Q: The target is a DUF6894 family protein from an unclassified Methylobacterium, possibly just one domain of it: MSERFYFDLTNGLSTISDEVGVSAIDLDDAIRQAGEALAEMREDNELANDADQWMMIIRNASGKTVRVLPVIPRDPAAAMAS

The starting binder is an antibody Fv, numbered sequentially along each chain: VH: EVQLQQSGAELVKPGASVKLSCTASGFSILWRKMHWVKQRPEQGLEWIGRILAYLDDTKYDPKFQGKATITADTSSNTAYLQLSSLTSEDTAVYYCARFFEPSYWGQGTTLTVSS VL: DIVLTQSQKFMSTSVGDRVSVTCKASQNVGNRLAWYQQKPGQSPKALIYSTSSRESGVPDRFTGSGSGTDFTLTISNVQSEDLAEYFCQQHYSSLRTFGGGTKLEIK

Co-folded model of the target and the binder:
């Protein structure tokens, strides 16, 4: 009982596209999984210098963009991932 | 359902190389750190290294510099561990893993280096 | 390398007891300390990360505490299925390291 979502990373000029995707119960679950991946990316400073230019795009199985998340949260208190 | 499926047991001769595989299902290795861990019965767990596939960036414990090479093929959702110049010290079980949120480990691959 | 020392290699306890497994880091790792369980014949499984954050599905009788260099995994109301080896791991450095392990025997 799951849907497939795809995460792409983009800065408007370059895009790294996910061809595999993730299994998620719904969009809220896909957003939570994307948030976990983004938090992991930030942990070791792998994106530190230009990370504020990058966004993660969540696409559904039909290829439609259903959410866009910044790599660096603009409101860290609301992220609730603390 | 999430799984990490590792390749089968290997019996190899000293001096050879081997390439172990780890295929993920349920998530994309493009966005998660993929780790490799060595376990010998009396040595516990030894971290070998990890790959960030979206940057093609690897890090290794200094003990494994020159011994281990970690790669990924994101189109097949598979991570690899290549071990070179094998000796009896390389005889172990090798795990691939995603460590947290949540944790997933492969079933392990037994490597035996024997003359 | 950040060295993690589990000074007790073996511990023996009984069902219903409370047991504590310790881990000491060679330098301050903040709260970036995880605990793994490995039952006989199985792959390791994370129990706790970031000192006290329990992984999904881990019973609440497993608790983590500590900070800096001194960390503890506490198992309350020990059950027979808790027979395992327990490893600490620091995830403060991108170069992860594990403790030497503590084998828990259930009488």
């Amino acid at each position: 009982m799951s849907e497939r979502f795809y995460f792409d990373l983009t800065n408007g000029l370059s895009t790294i596209s996910d061809e595999v995707g993730v299994s998620a119960i719904d969009l809220d679950d896909a957003i939570r999984q994307a948030g976990e991946a983004l938090a992991e990316m930030r942990e070791d400073n792998e994106l530190a210098n230009d990370a504020d230019q990058w966004m993660m795009i969540i696409r559904n199985a039909s290829g439609k963009t259903v959410r866009v998340l910044p790599v660096i949260p603009r409101d860290p208190a609301a992220a609730m991932a603390s | 359902e999430v799984q990490l499926q590792q390749s089968g047991a290997e019996l190899v001769k000293p001096g050879a190389s081997v390439k172990l595989s780890c295929t993920a299902s349920g998530f994309s290795i493009l966005w998660r750190k993929m780790h490799w861990v060595k376990q010998r019965p009396e040595q516990g767990l030894e971290w070998i290294g990890r790959i960030l596939a979206y940057l093609d960036d690897t890090k290794y414990d200094p003990k494994f510099q020159g011994k281990a090479t970690i790669t990924a093929d994101t189109s097949s959702n598979t991570a690899y561990l290549q071990l070179s110049s094998l000796t009896s010290e390389d005889t172990a079980v090798y795990y691939c893993a995603r460590f947290f949120e949540p944790s997933y480990w492969g079933q392990g691959t037994t490597l035996t280096v024997s003359s | 390398d950040i060295v993690l020392t589990q000074s007790q290699k073996f511990m023996s306890t009984s069902v219903g007891d409370r047991v504590s497994v310790t881990c000491k880091a060679s330098q301050n790792v903040g709260n970036r300390l995880a605990w793994y369980q490995q039952k006989p014949g199985q792959s390791p499984k994370a129990l706790i990360y970031s000192t006290s954050s329990r992984e999904s599905g881990v019973p609440d009788r497993f608790t983590g505490s500590g900070s800096g260099t001194d960390f503890t995994l506490t198992i309350s109301n020990v059950q027979s299925e808790d027979l395992a080896e327990y490893f600490c791991q620091q995830h403060y450095s991108s170069l992860r390291t594990f403790g030497g392990g503590t084998k828990l025997e259930i009488k």

How does it sit?

A: All structures and binding effects here are model predictions, not experimental findings. The heavy chain makes most of the contact. In CDR-H1, W31 lies against target strand residues including F7, L9, I16 and M56, and against helix residue M41. Heavy R32, K33 and R50 form salt bridges with an acidic stretch, target E40, E43, D44 and E46, running from the helix into a loop.

Q: Heavy Y54, in CDR-H2, rests against target M41. Is Y54K likely to hurt the interaction?

A: Yes, it is predicted to hurt badly. The lysine instead hydrogen-bonds to the target's S17 backbone and lies against D18. The pose shifts, and heavy G26 and S28 lose their hydrogen bonds to the target. A charged chain is probably a poor substitute for a ring beside methionine.

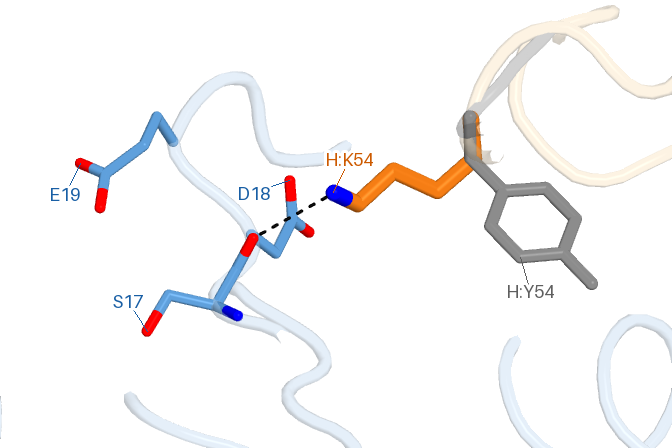
Heavy Y54K near target S17, D18 and E19, with the old binder laid onto the new pose, the old side chain gray, the new one orange and target residues blue. Throughout, dashed lines are the polar contacts of just the one model drawn; the text follows the consensus of the predictions, so the two can differ.

Q: Heavy R50, in CDR-H2, forms a salt bridge with target E46. Is R50W deleterious to binding?

A: Yes, it is predicted to be. Tryptophan touches E46 but cannot pair with its charge, and heavy L52 loses contact with that glutamate. A bulky neutral ring seems ill suited to this spot.

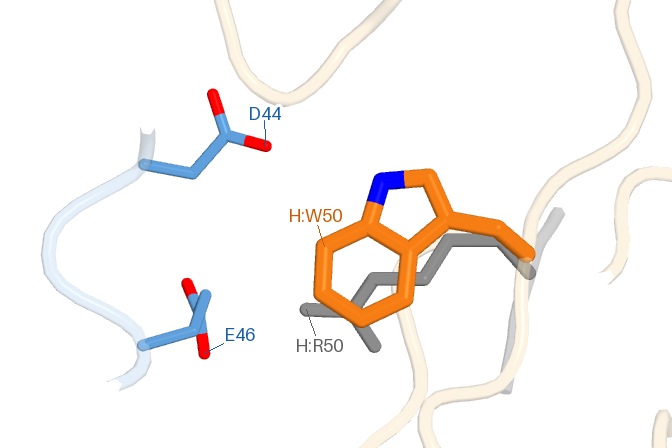
Heavy R50W with target D44 and E46.

Q: Light S94, in CDR-L3, touches target D44. Is the S94G mutant a stronger binder than the best design so far?

A: No, the two are predicted to be about equivalent. Glycine makes no lasting contact, which suggests the serine contributes little. The starting design stays.

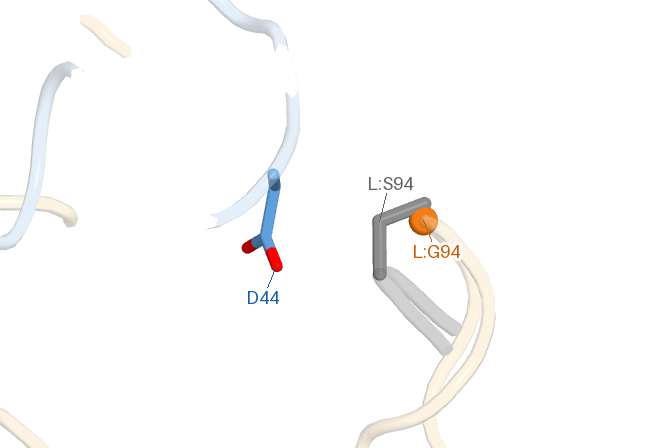
Light S94G with target D44.

Q: Heavy K33 contacts target E40 and pairs with E43 and D44, while heavy F99, in CDR-H3, has no stable contact. Do K33R and F99L together hurt or help?

A: They are predicted to help, and this mutant becomes the best design so far. R33 forms salt bridges with target E40 and D44 and adds a hydrogen bond to the E40 backbone. L99 makes no stable contact, but neighboring heavy F100 now lies against target A39 and E40. Heavy E101 no longer sits near the like-charged target E36, though heavy R50 loses its salt bridge. Arginine's broad charged tip may suit the acidic helix, but neither replacement can be credited alone.

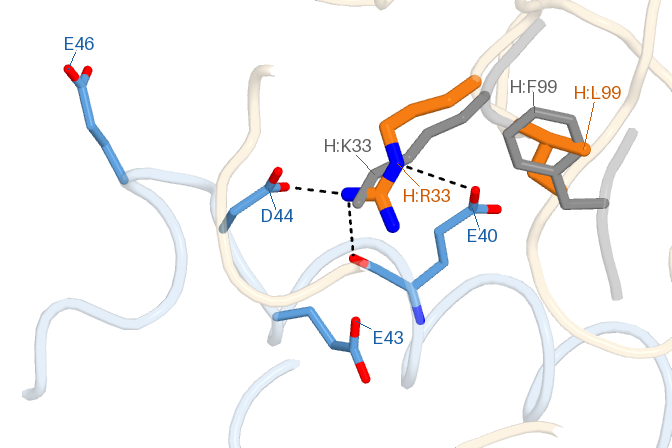
Heavy K33R and F99L with target E40, E43, D44 and E46.

Q: Heavy W31 hydrogen-bonds to the target's F7 backbone and packs against F7, D8, L9, I16, D18, M41 and M56. Is W31T likely to hurt?

A: Yes, the prediction is far worse. No reliable pose emerges, so the new contacts are unknown. Threonine is presumably too small to cover this largely hydrophobic patch.

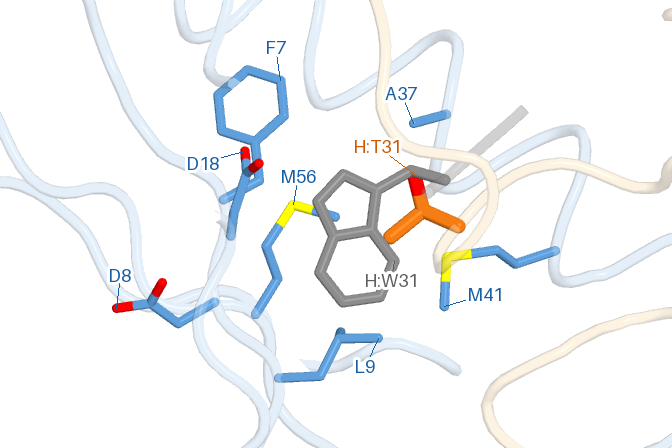
Heavy W31T with target F7, D8, L9, D18, A37, M41 and M56.

Q: Is W31V, replacing that same heavy-chain tryptophan, deleterious?

A: Yes, severely so in the prediction. Valine touches target L9, A37 and M56 but loses the hydrogen bond and the contacts with F7, I16 and M41, among others. Hydrophobicity without the large ring is apparently not enough.

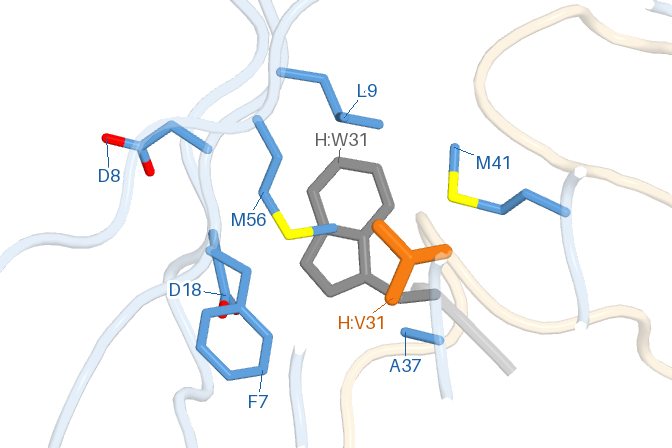
Heavy W31V with target F7, D8, L9, D18, A37, M41 and M56.

Q: Heavy L30, in CDR-H1, lies against target I16 and D18. Does the L30K mutant bind more strongly than the best design so far?

A: Yes, it is predicted to, and it is carried forward. Lysine stays against D18 and hydrogen-bonds to the target's S17 backbone, while heavy W31 gains a hydrogen bond to D18. This strand, with its available backbone and nearby aspartate, probably suits a long, positive side chain.

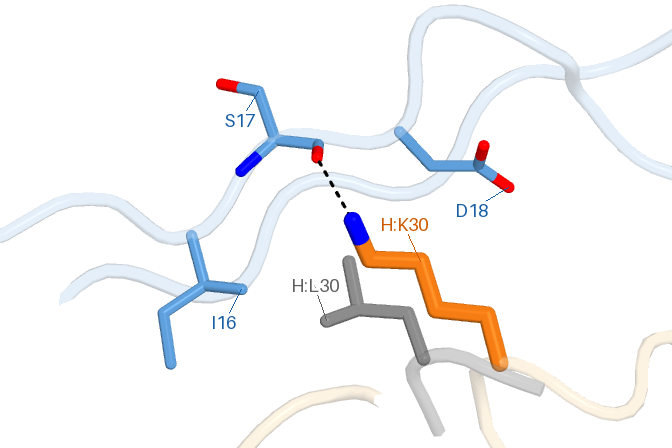
Heavy L30K with target I16, S17 and D18.

Q: Light H91, in CDR-L3, hydrogen-bonds to target E43. Does H91Y hurt or help?

A: Neither, according to the prediction, and histidine stays. Tyrosine rests against E43 without the hydrogen bond, so the packing may compensate, or the bond may matter little.

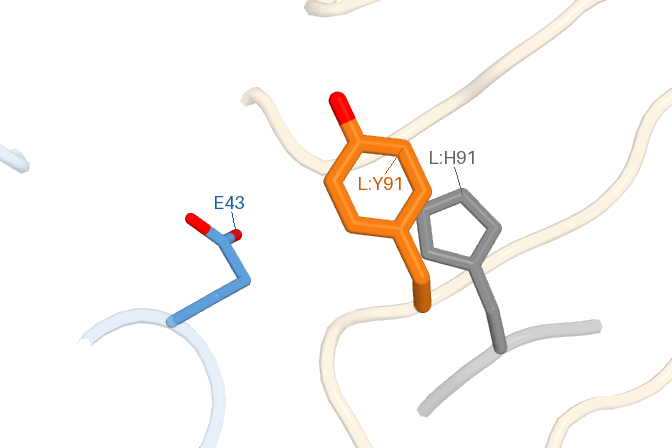
Light H91Y with target E43.

Q: Heavy P102, in CDR-H3, only grazes target E36. Is P102E likely to hurt the interaction?

A: No, it is expected to help, and it joins the best design so far. The glutamate has no lasting target contact, so the contacts do not explain the gain. Removing proline might let the loop settle differently, but that is conjecture.

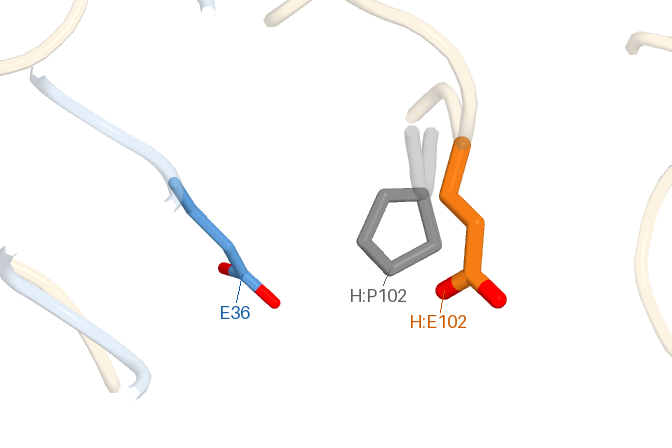
Heavy P102E with target E36.

Q: Heavy G26, in CDR-H1, now just brushes target Q33, and heavy L52, in CDR-H2, lies against E46. Are G26Q and L52R together deleterious?

A: Yes, they are predicted to weaken binding. Q26 still only brushes Q33. R52 forms salt bridges with target D44 and E46, but heavy R33 and Y54 lose their bonds to E46, and light R96 loses its bridge to D44. The arginine may be competing for acids that already have partners, though its effect cannot be separated from that of G26Q.

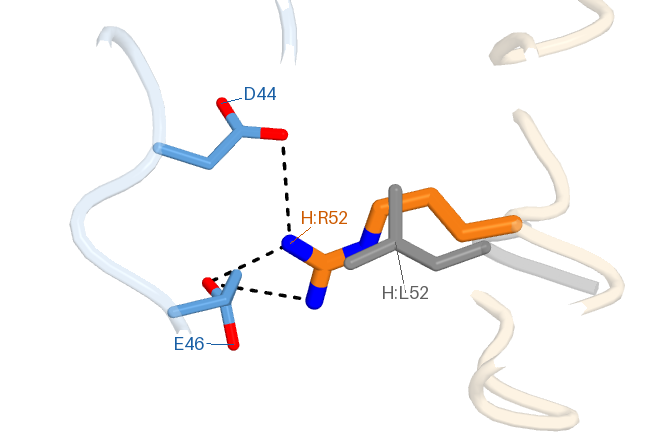
Heavy L52R with target D44 and E46.

Q: With heavy L52 still against target E46, is the L52F mutant stronger than the best design so far?

A: No, it is predicted to be much weaker. The ring moves onto target M41 and the pose shifts. Heavy K30 loses its packing on target D18, heavy W31 and Y54 lose hydrogen bonds, and heavy D57 comes close to the like-charged E46. Phenylalanine probably does not fit the space leucine occupies.

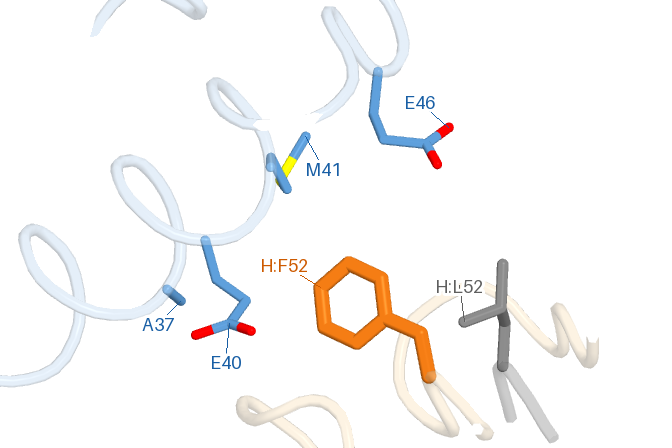
Heavy L52F with target A37, E40, M41 and E46.

Q: Does heavy L52I, at the same position beside target E46, hurt or help?

A: It is predicted to hurt. Isoleucine keeps the E46 contact, but heavy R33 loses its bridge to target E43, and heavy K30 and R32 lose some packing. Since even an isomer falls short, leucine's particular shape may help seat its neighbors.

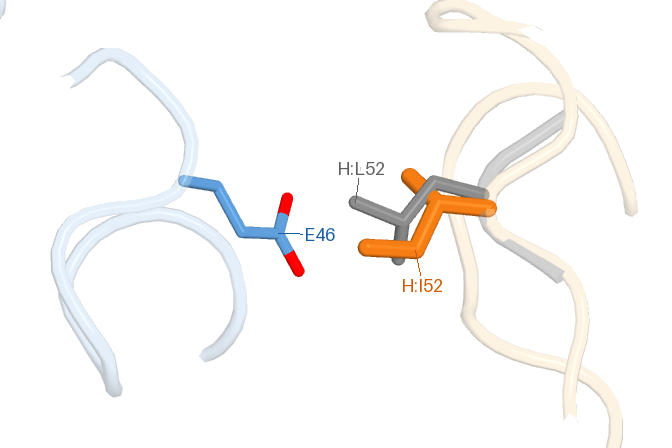
Heavy L52I with target E46.

Q: Heavy R98, at the base of CDR-H3, is in marginal contact with target E36 and E40. Is R98H likely to hurt?

A: Yes, the prediction is for weaker binding, although histidine hydrogen-bonds to E40 and heavy R33 gains a salt bridge there. These contacts do not account for the loss. Arginine's charge may be useful near the acidic helix even without a close pairing.

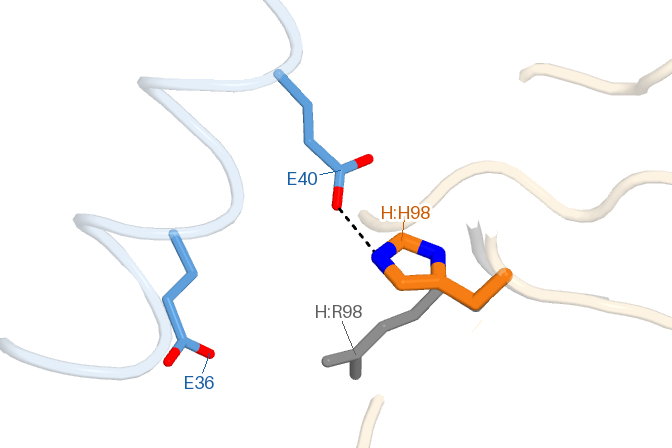
Heavy R98H with target E36 and E40.

Q: Heavy Y54 now packs against target L9, I16, M41 and L47 and hydrogen-bonds to E46. Is Y54V deleterious?

A: Yes, it is predicted to be. Valine scarcely reaches I16 and M41 and cannot make the hydrogen bond. New contacts from heavy R50 and L55 to target E46 apparently do not make up for that. As with lysine, losing the ring seems costly.

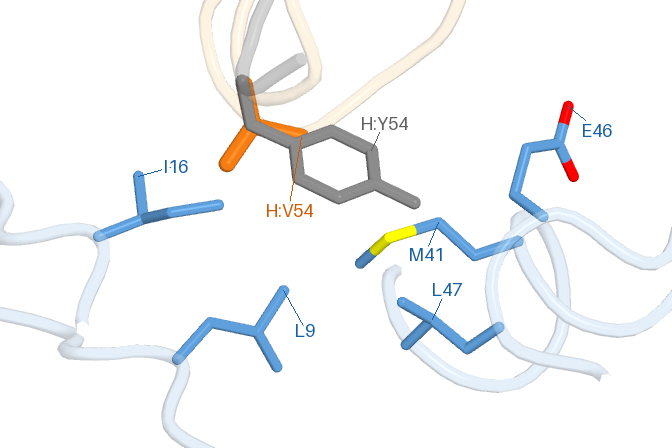
Heavy Y54V with target L9, I16, M41, E46 and L47.

Q: Heavy W31 covers target F7, L9, I16, M41 and M56, and both touches and hydrogen-bonds to D18. Is the W31F mutant stronger than the best design so far?

A: No, it is predicted to be far weaker. Phenylalanine keeps most of the packing but loses I16 and the hydrogen bond, and heavy L52 and Y54 lose contacts with target E46. The site likely needs tryptophan's size and ring NH, which threonine and valine also lack.

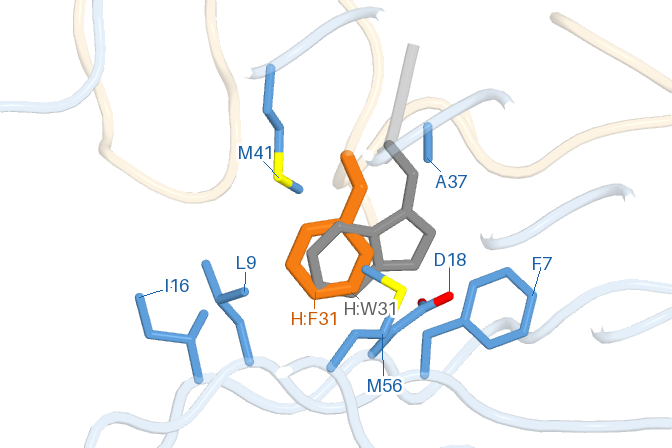
Heavy W31F with target F7, L9, I16, D18, A37, M41 and M56.

Q: Which design is best overall?

A: The one carrying heavy L30K, K33R, F99L and P102E. It is predicted to bind far better than the start, with a confidently modelled interface.

Its sequence is: VH: EVQLQQSGAELVKPGASVKLSCTASGFSIKWRRMHWVKQRPEQGLEWIGRILAYLDDTKYDPKFQGKATITADTSSNTAYLQLSSLTSEDTAVYYCARLFEESYWGQGTTLTVSS VL: DIVLTQSQKFMSTSVGDRVSVTCKASQNVGNRLAWYQQKPGQSPKALIYSTSSRESGVPDRFTGSGSGTDFTLTISNVQSEDLAEYFCQQHYSSLRTFGGGTKLEIK

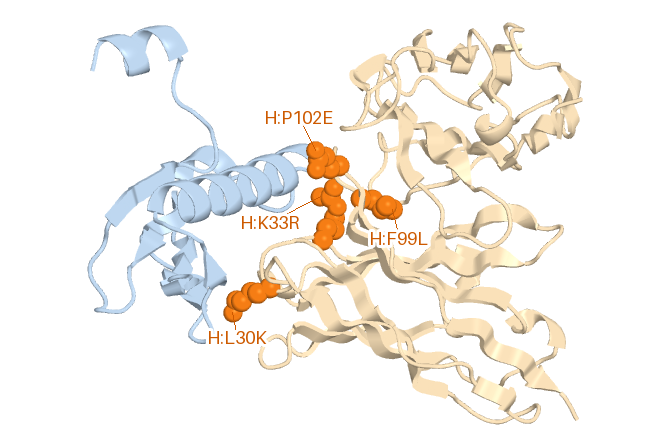
The whole final complex, with the target pale blue, the binder pale orange and side chains that differ from the start as orange spheres.

Q: What does this target want from a binder?

A: The predictions favor large aromatic side chains on the hydrophobic patch around target L9, I16 and M41: tryptophan at heavy 31 above all, and tyrosine at heavy 54. Beside them, they favor lysine at heavy 30 for target S17 and D18, and leucine at heavy 52 against E46.

Along the acidic stretch from target E36 to E46, the favored design places arginines at heavy 32 and 33 and light 32 and 96, with heavy F100 against the helix. Arginine also fares better than the alternatives tried at heavy 50 and 98, and glutamate beats proline at heavy 102 for unclear reasons. Light 91 and 94 each tolerate the replacement tried.

The predictions argue against shrinking heavy 31 or 54, reshaping heavy 52, and adding a salt bridge at the expense of those already in place.